Fitting a minibinder to a roadblock/LC7 domain

How does a small protein grip a surface that is greasy in the middle and charged at the edges? That was the problem posed by a roadblock/LC7 domain-containing protein from Enterobacterales. The site included a helix lined with small, mostly nonpolar side chains, an arginine toward each end of that stretch, and an acidic loop alongside.

The target sequence: MKKNLLQQQIETLSENISTKNTVIICSNDGDLIVQTDHGIEVDLNRVAVQAATVFGVSSRMGSSLNLGVSSELTIAGKFGRIFIFRLNDNFFLGVVSPRECNIAMLNIVALRAVKAIQDEDLL

The starting design, a 63-residue minibinder with three helices: MDFPLDFISPKLFRKFLKLSREDQGSDRTEEDDDEIVRRFEREYRNGKPSPEVISIILYFFIN

The predicted pose of the binder on its target:
């Protein structure tokens, strides 16, 4: 695991999203690995457990529907969204954004970060 | 072999139980959680958690 390089990847991703945002990398066991400095009042260690639980449970539904390995999950609320992107069998990337974010651009830059992390074997 | 994992791991389940206990002010102790996790791990290692274990997980996830 190369935390300094992971940190650089999520900082770059965060900078390429024009709206205020928070980026995290978490393990599927609910460990928070790296995070951007964002000023959100929530405890990101709790978010890591919550995100891992939701992503893991939702994978059961994907399997039941024969969708293949679950690769993405988005939860949209009145005021914002969390985007979850699979990195490998053990880790995922999370992006928290306000509702008004450019979803298409967010997906492009997030998937670019996913590919970079995978291709460089940072995890 | 712990495949297929299309749900949650025992490690994650333990952390989830701890969050639930803390959020709800539960009288459940850490030792109570250990017993619940041991049952989950046993069934998980035997291939797949039973419907009963899955129901317990969903109960704690919702509450």
């Amino acid at each position: 695991m190369k935390k300094n390089l992971l940190q650089q990847q999520i900082e770059t991703l965060s900078e390429n999203i024009s709206t205020k945002n928070t980026v995290i990398i978490c393990s599927n066991d609910g460990d928070l690995i790296v995070q951007t400095d964002h000023g959100i009042e929530v405890d990101l260690n709790r978010v890591a457990v919550q995100a891992a639980t939701v992503f893991g449970v939702s994978s059961r539904m994907g399997s039941s529907l024969n969708l293949g390995v679950s690769s993405e999950l988005t939860i949209a609320g009145k005021f914002g969204r969390i985007f979850i992107f699979r990195l490998n069998d053990n880790f995922f990337l999370g992006v928290v954004s306000p509702r008004e974010c450019n979803i298409a651009m967010l997906n492009i830059v997030a998937l670019r970060a996913v590919k970079a992390i995978q291709d460089e074997d940072l995890l | 072999m712990d495949f297929p994992l299309d749900f949650i791991s025992p490690k994650l389940f333990r952390k989830f139980l701890k969050l639930s206990r803390e959020d709800q002010g539960s009288d459940r102790t850490e030792e109570d959680d250990d017993e619940i996790v041991r049952r989950f791990e046993r069934e998980y290692r035997n291939g797949k958690p039973s419907p009963e274990v899955i129901s317990i997980i969903l109960y704690f996830f919702i509450n």

Every structure and binding verdict here came from computation, not experiment. A script chose the mutations, and each mutant was built on the best design so far and compared with it. Mutations are always in the binder, and target residues are labelled as such.

Mutant 1. With K11E/L12M/F16Y/D23E, predicted affinity worsened. All four positions lay in helix 1. K11 and L12 had rested against target D29, L12 also against target V49 and A52, and F16 against target T53, while D23 formed a salt bridge with target R46. The mutant could not be placed reliably, so its contacts were unknown. A glutamate beside the acidic loop may have been repelled.

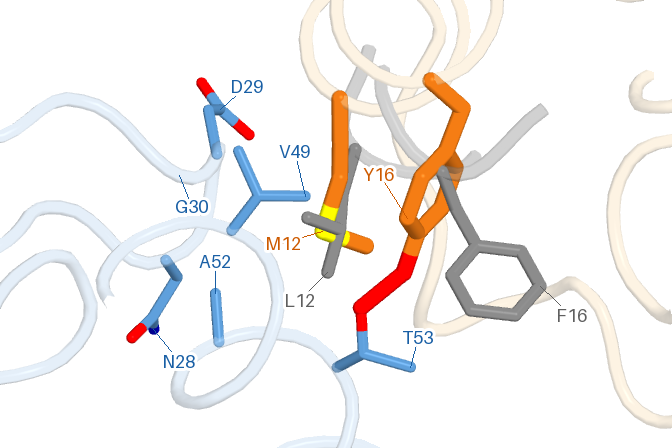
L12M and F16Y near target D29, V49, A52 and T53, with old side chains in gray, new ones in orange and target residues in blue. Here and below, any dashes link polar atoms that lie close in one sampled model; the text counts only contacts that most of the models share.

Mutant 2. Next came F7E/K15H, a predicted step back from the best design so far. F7, in the opening loop, had lain against target V57 and R60. K15, in helix 1, had made a salt bridge to target D31 and a hydrogen bond to the backbone of target D29. No dependable complex emerged. Glutamate lacks the nonpolar ring, and histidine is shorter than lysine and usually neutral, so either could have hurt.

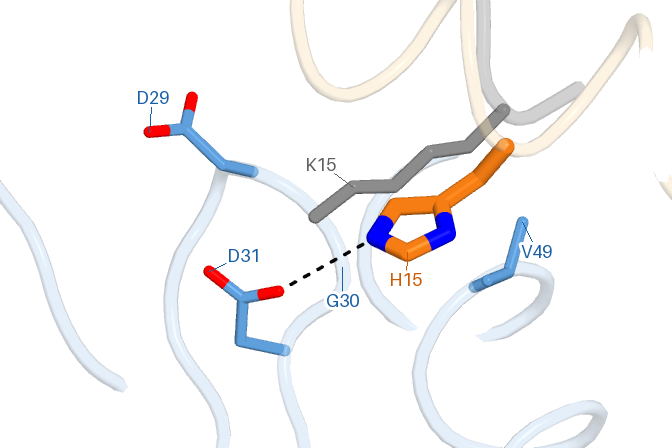
K15H beside target D29, G30, D31 and V49.

Mutant 3. S9N/F61P was compared with the best design so far, and its computed binding was worse. The loop residue S9 had hydrogen-bonded to target D29, and F61 in helix 3 had touched target V54. The mutant's placement was uncertain. Asparagine may have had the wrong reach for that bond, or proline may have disturbed the end of the helix.

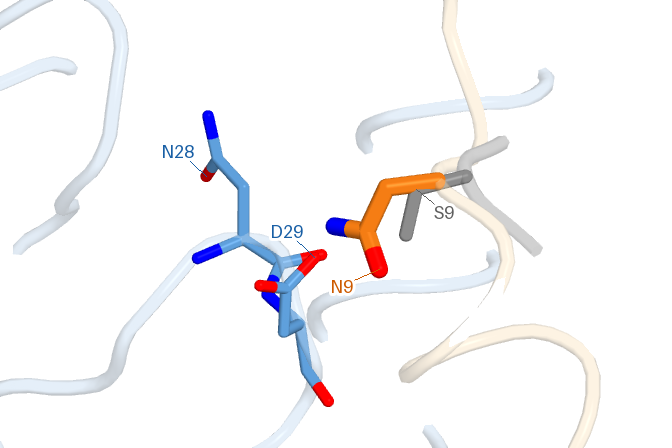
S9N near target N28 and D29, with the mutant laid onto the earlier design's pose.

Mutant 4. The binder was modified through L19Y/S20H/F61L, and its predicted affinity rose. In helix 1, Y19 kept leucine's contacts with target R46 and V49, perhaps offering the arginine a broader, flatter surface. Position 20 had no lasting contact before or after. L61 gave up target V54 and only grazed target T53. Elsewhere, K15 settled against target G30 and D31, and F16 reached target V49. The credit could not be divided, and all three mutations were kept.

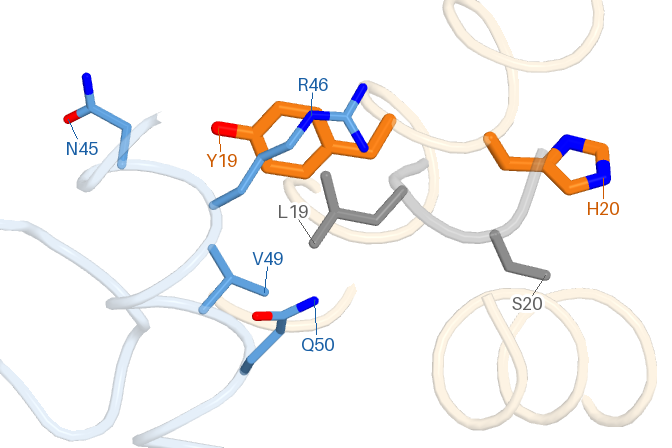
L19Y and S20H with target N45, R46, V49 and Q50.

Mutant 5. Modelled with the target, F7P/E22Y seemed a weaker binder. The ring of F7 had been covering target T53, G56 and V57, and E22 in helix 1 had paired with target R46. The model left the new arrangement unresolved. Proline offers much less surface than phenylalanine and constrains the loop, while tyrosine cannot form a salt bridge, so both were plausible causes.

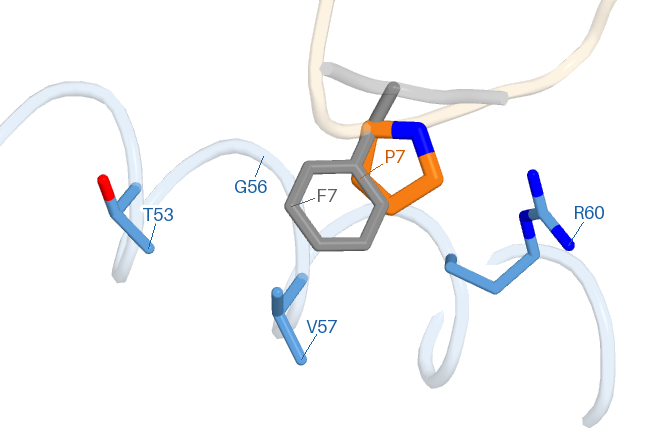
F7P beside target T53, G56, V57 and R60.

Mutant 6. With F3V/F16I, predicted affinity improved. Loop position 3 had no regular partner on the target in either form. In helix 1, the smaller I16 still met target T53 but let go of target V49. I8 gained contact with target V57, while D6 lost a salt bridge to target R60 and K15 lost its packing against target D31. These contacts did not explain the gain. Both mutations were carried forward.

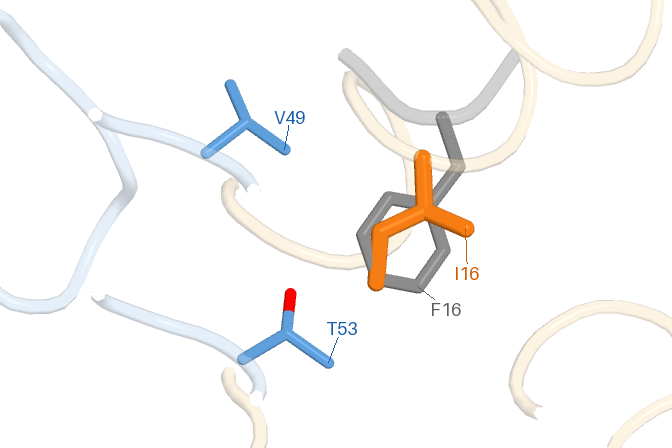
F16I beside target V49 and T53.

Mutant 7. Next came I8V/K11Q, with about the same predicted binding as the best design so far. In the loop, I8 had leaned on target V57, whereas the shorter V8 only brushed target T53 and V57, and F7 lost touch with target G56. Q11 lay against target D29 as lysine had, suggesting that a positive charge was not essential there. Neither mutation was kept.

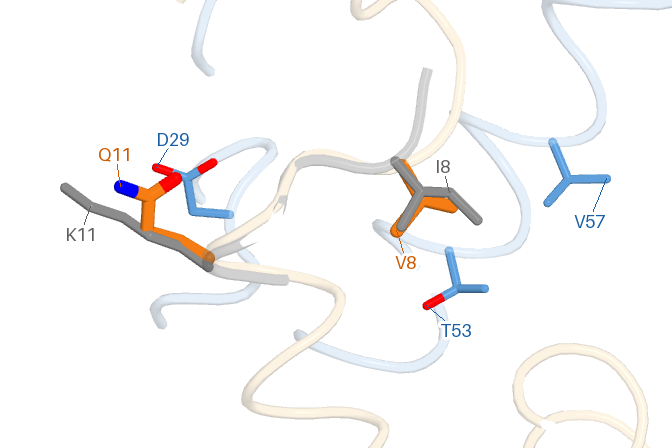
I8V and K11Q with target D29, T53 and V57.

Mutant 8. P4Y/K11M/Y19P/D23E was weighed against the best design so far, and its computed binding was far worse. P4 had made no steady contact, and K11 had touched target D29. Y19 had lain across target R46 and V49 and hydrogen-bonded to that arginine's backbone, while D23 paired with its charge. No trustworthy pose was found. Proline was a natural suspect, since it removes the ring and hydroxyl and tends to break a helix.

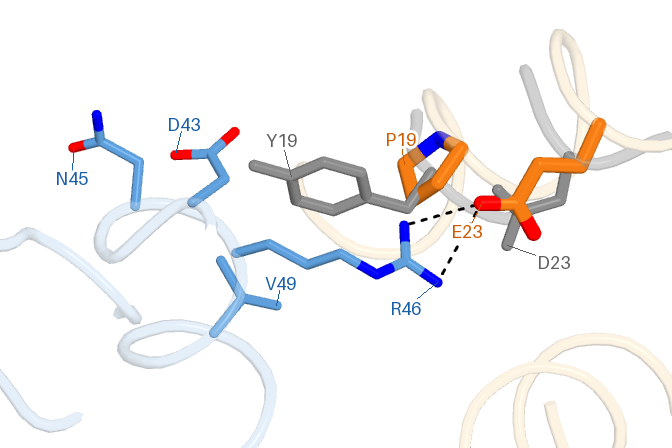
Y19P and D23E near target D43, N45, R46 and V49.

Mutant 9. The binder was altered through P4S/L17A/Y44N/V53F, and its expected affinity rose. Unlike proline, S4 made a hydrogen bond to target R60, involving backbone atoms. Positions 17, 44 and 53, one in each helix, stayed out of steady contact. Meanwhile, binder F60 gained packing against target R46, and I8 slipped off target V57. A freer loop or a shift among the helices might have helped. All four mutations were kept.

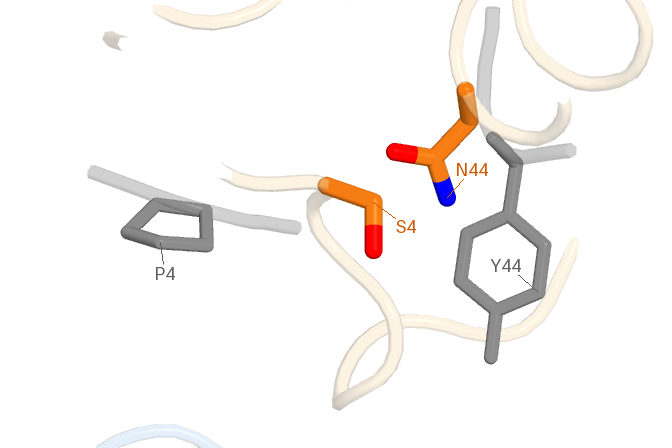
P4S and Y44N, with the old binder laid onto the new pose and no target residue close enough to draw.

Mutant 10. In the modelled complex, L12M/K15R/F60Y/L61I seemed a far weaker binder. L12 and K15 had spanned the target's acidic loop and its V49. In helix 3, F60 had rested on target R46, V49 and Q50, and L61 on target T53. Each swap was chemically conservative, yet the mutant had no convincing position on the target. Exact shape probably mattered at one or more of these sites.

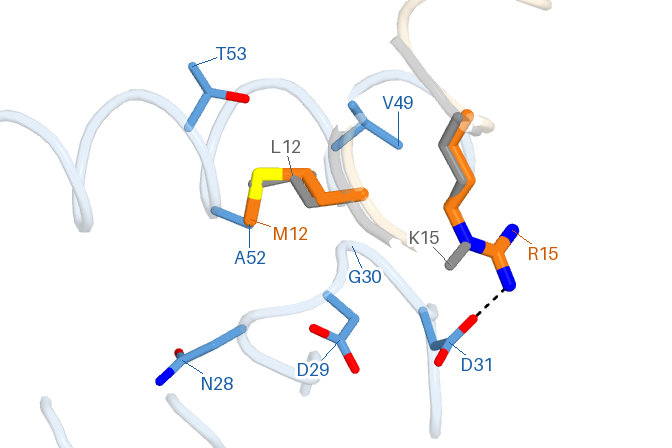
L12M and K15R near target D29, G30, D31, V49 and A52.

Mutant 11. With D6S/K11A/K15L/F60V, predicted affinity worsened sharply. D6 had only skimmed target R60, and K11 had lain against target D29. The new contacts could not be read with confidence, but the other two mutations looked costlier. Leucine cannot reproduce the polar bonds from K15 to target D29 and D31, and valine has much less surface than F60 to spread over the target helix.

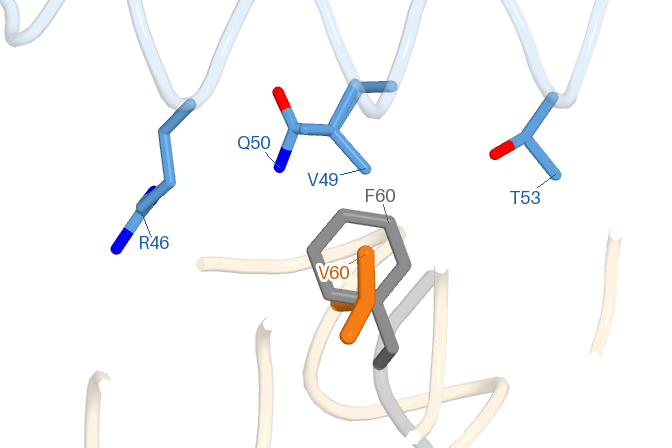
F60V beside target R46, V49, Q50 and T53.

Mutant 12. Next came S4G/Y19M/D23L/F60V, a large predicted regression. G4 preserved the hydrogen bond to target R60. M19 still touched target R46 and V49 but lacked tyrosine's hydrogen bond, and L23 lost the salt bridge to target R46. V60 traded the ring's packing for a backbone hydrogen bond with target Q50. New contacts from K15 to the acidic loop and from N63 to target R46 apparently could not offset the losses around that arginine.

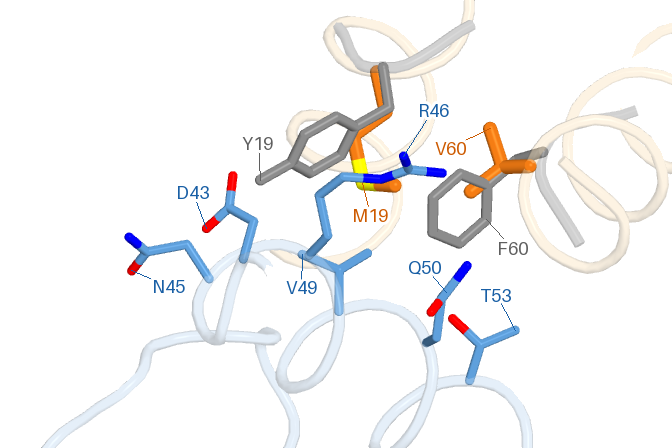
Y19M and F60V with target R46, V49, Q50, T53 and their neighbours.

Mutant 13. L12I/F60A was set against the best design so far, and its predicted binding was much worse. L12 had fitted among target D29, V49 and A52, and F60 had covered target R46, V49 and Q50. The mutant's binding geometry was unclear. Alanine removes the whole ring, and isoleucine branches closer to the backbone than leucine, so packing around target V49 may have suffered from both.

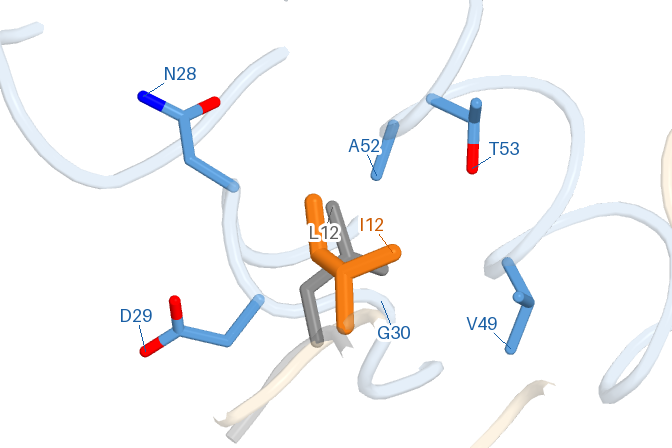
L12I near target D29, V49, A52 and T53.

Mutant 14. The binder was changed through F7I/L12F, and its computed affinity fell steeply. F7 had stretched over target G56, V57 and R60, where glycine's lack of a side chain plausibly left room for a flat ring. Isoleucine may have covered that patch poorly, and a ring at position 12 may have crowded leucine's niche by target A52. Without a reliable structure, neither idea could be checked.

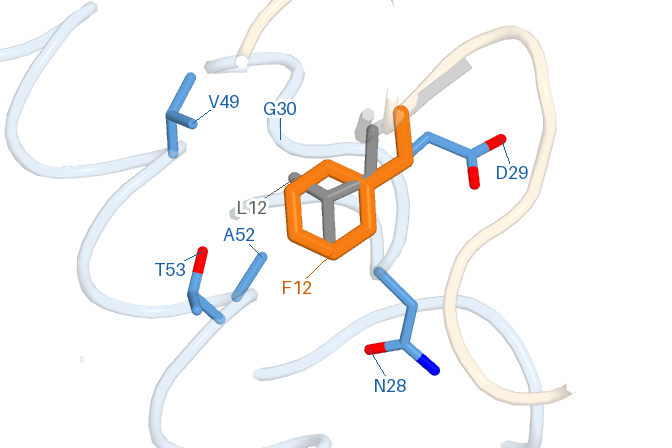
L12F near target D29, V49, A52 and T53.

Mutant 15. Modelled against the target, I16M/F60E appeared to bind far more weakly. M16 rested on target T53, which isoleucine had by then only grazed. E60 formed a salt bridge with target R46 and both touched and hydrogen-bonded to target Q50. However, the ring's packing on target R46 and V49 disappeared, as did the hydrogen bond from Y19 to the target backbone. The new polar bonds seemed a poor exchange for nonpolar cover.

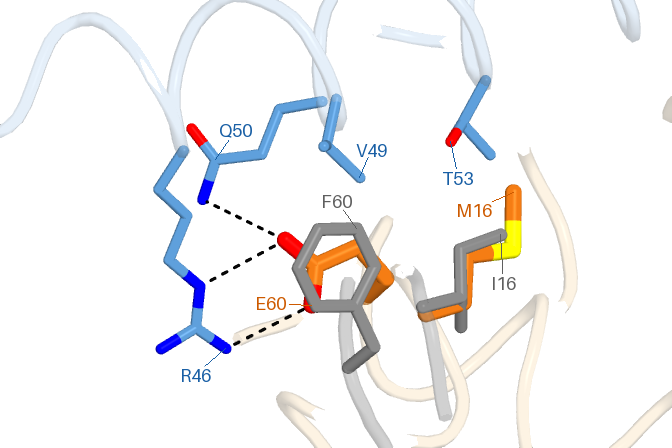
F60E and I16M with target R46, V49, Q50 and T53.

Mutant 16. With I36L/P49V, predicted affinity improved. Binder position 36 lay in helix 2 and position 49 in the following loop, and neither engaged the target steadily before or after. The contacts offered no explanation, although leucine's greater preference for helices might have supported the fold. Both mutations were carried forward.

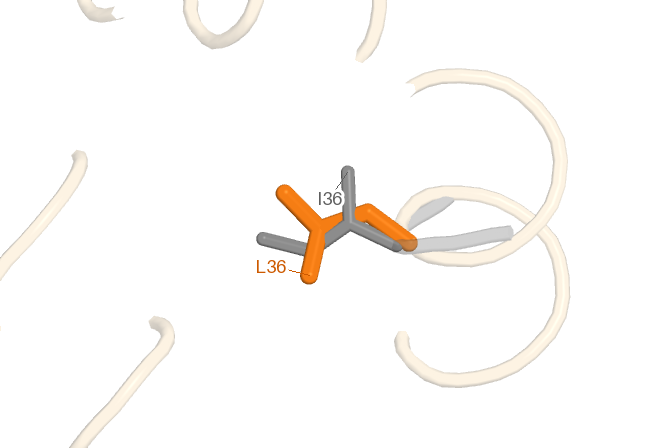
I36L, with no target residue near enough to show.

Mutant 17. Next came D6W/Y19Q/L61Y, a large step down in predicted binding. D6 had regained its salt bridge to target R60, which tryptophan cannot make. Glutamine removed the ring that Y19 had laid over target R46 and V49, and tyrosine added bulk where L61 had met target T53. Any of these could have contributed, and the model settled on no clear pose.

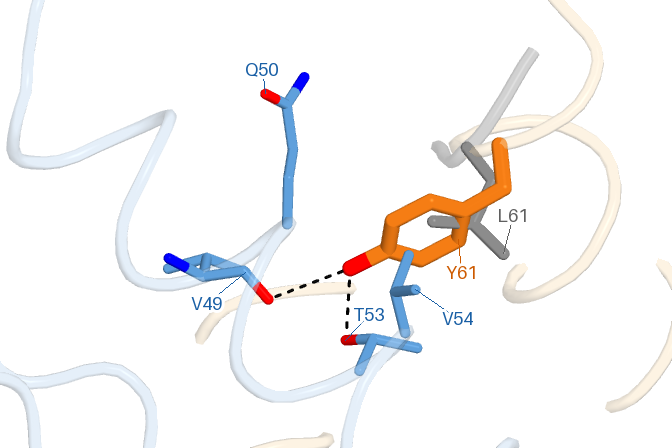
L61Y near target V49, Q50, T53 and V54.

Mutant 18. F7Y/L12I/I16R/I57M was compared with the best design so far, and its computed binding was far worse. F7 and L12 had both been seated on the target helix, while I16 and the helix 3 residue I57 lightly touched target T53. The complex could not be modelled with confidence. Arginine and tyrosine may have brought polar groups onto a largely nonpolar surface, alongside the altered branching at position 12.

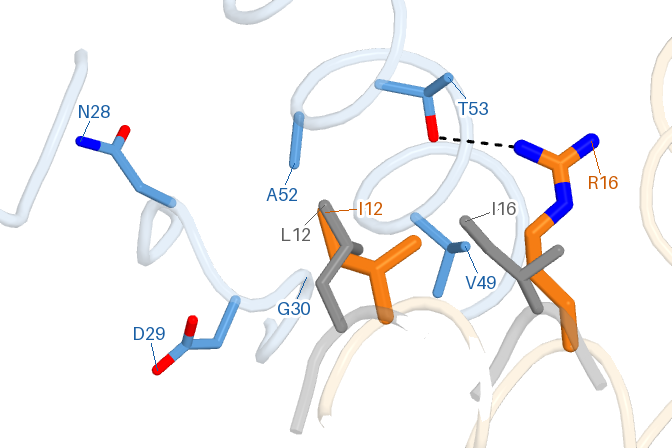
L12I and I16R near target D29, V49, A52 and T53.

Mutant 19. The binder was modified through E31A/E41D/R42K/Y59F, and its predicted affinity rose. The first three positions lay in helix 2 and the fourth in helix 3, and none had a lasting target contact in either design. The contacts therefore left the gain unexplained. An indirect effect was possible, since position 59 sat next to F60. All four mutations were kept.

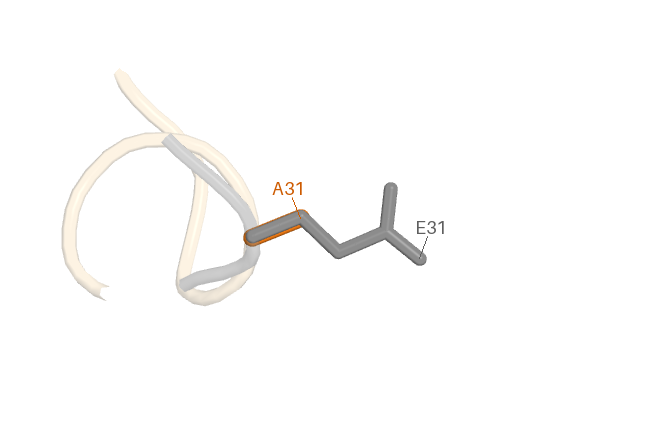
E31A, with no target residue close enough to draw.

Mutant 19 was the best design overall, with a confidently modelled interface and far better predicted binding than the start. It combined the mutations of mutants 4, 6, 9, 16 and 19.

The final sequence: MDVSLDFISPKLFRKIAKYHREDQGSDRTEADDDELVRRFDKENRNGKVSPEFISIILFFLIN

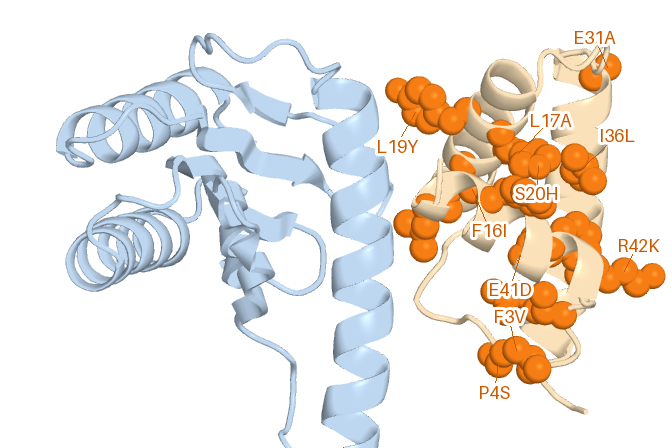
The whole final complex, with the target in pale blue, the binder in pale orange and side chains that differ from the start as orange spheres.

What did this target want from a binder? Every mutant carried several mutations, so preferences at single positions remain inferences. Along the target helix, the predictions favored well-fitted nonpolar side chains: phenylalanine at binder position 7 over target G56, V57 and R60, leucine at 12 against target V49 and A52, phenylalanine at 60 over target R46, V49 and Q50, and leucine at 61 on target T53.

At the edges, they favored complementary polar groups. Binder S9 and K15 bonded to the acidic loop, Y19 and D23 held target R46 through packing, a hydrogen bond and a salt bridge, and S4 and D6 engaged target R60. Binder positions 8 and 11 tolerated modest changes, and mutations away from the interface also brought predicted gains.

The predictions argued against proline in the contacting helices, removing the charge of K15 or D23, and giving up the rings at binder positions 7, 19 and 60. Even close substitutes deserved caution, since every mutant that replaced the binder's F7, L12, K15, D23 or F60 was predicted to bind less well.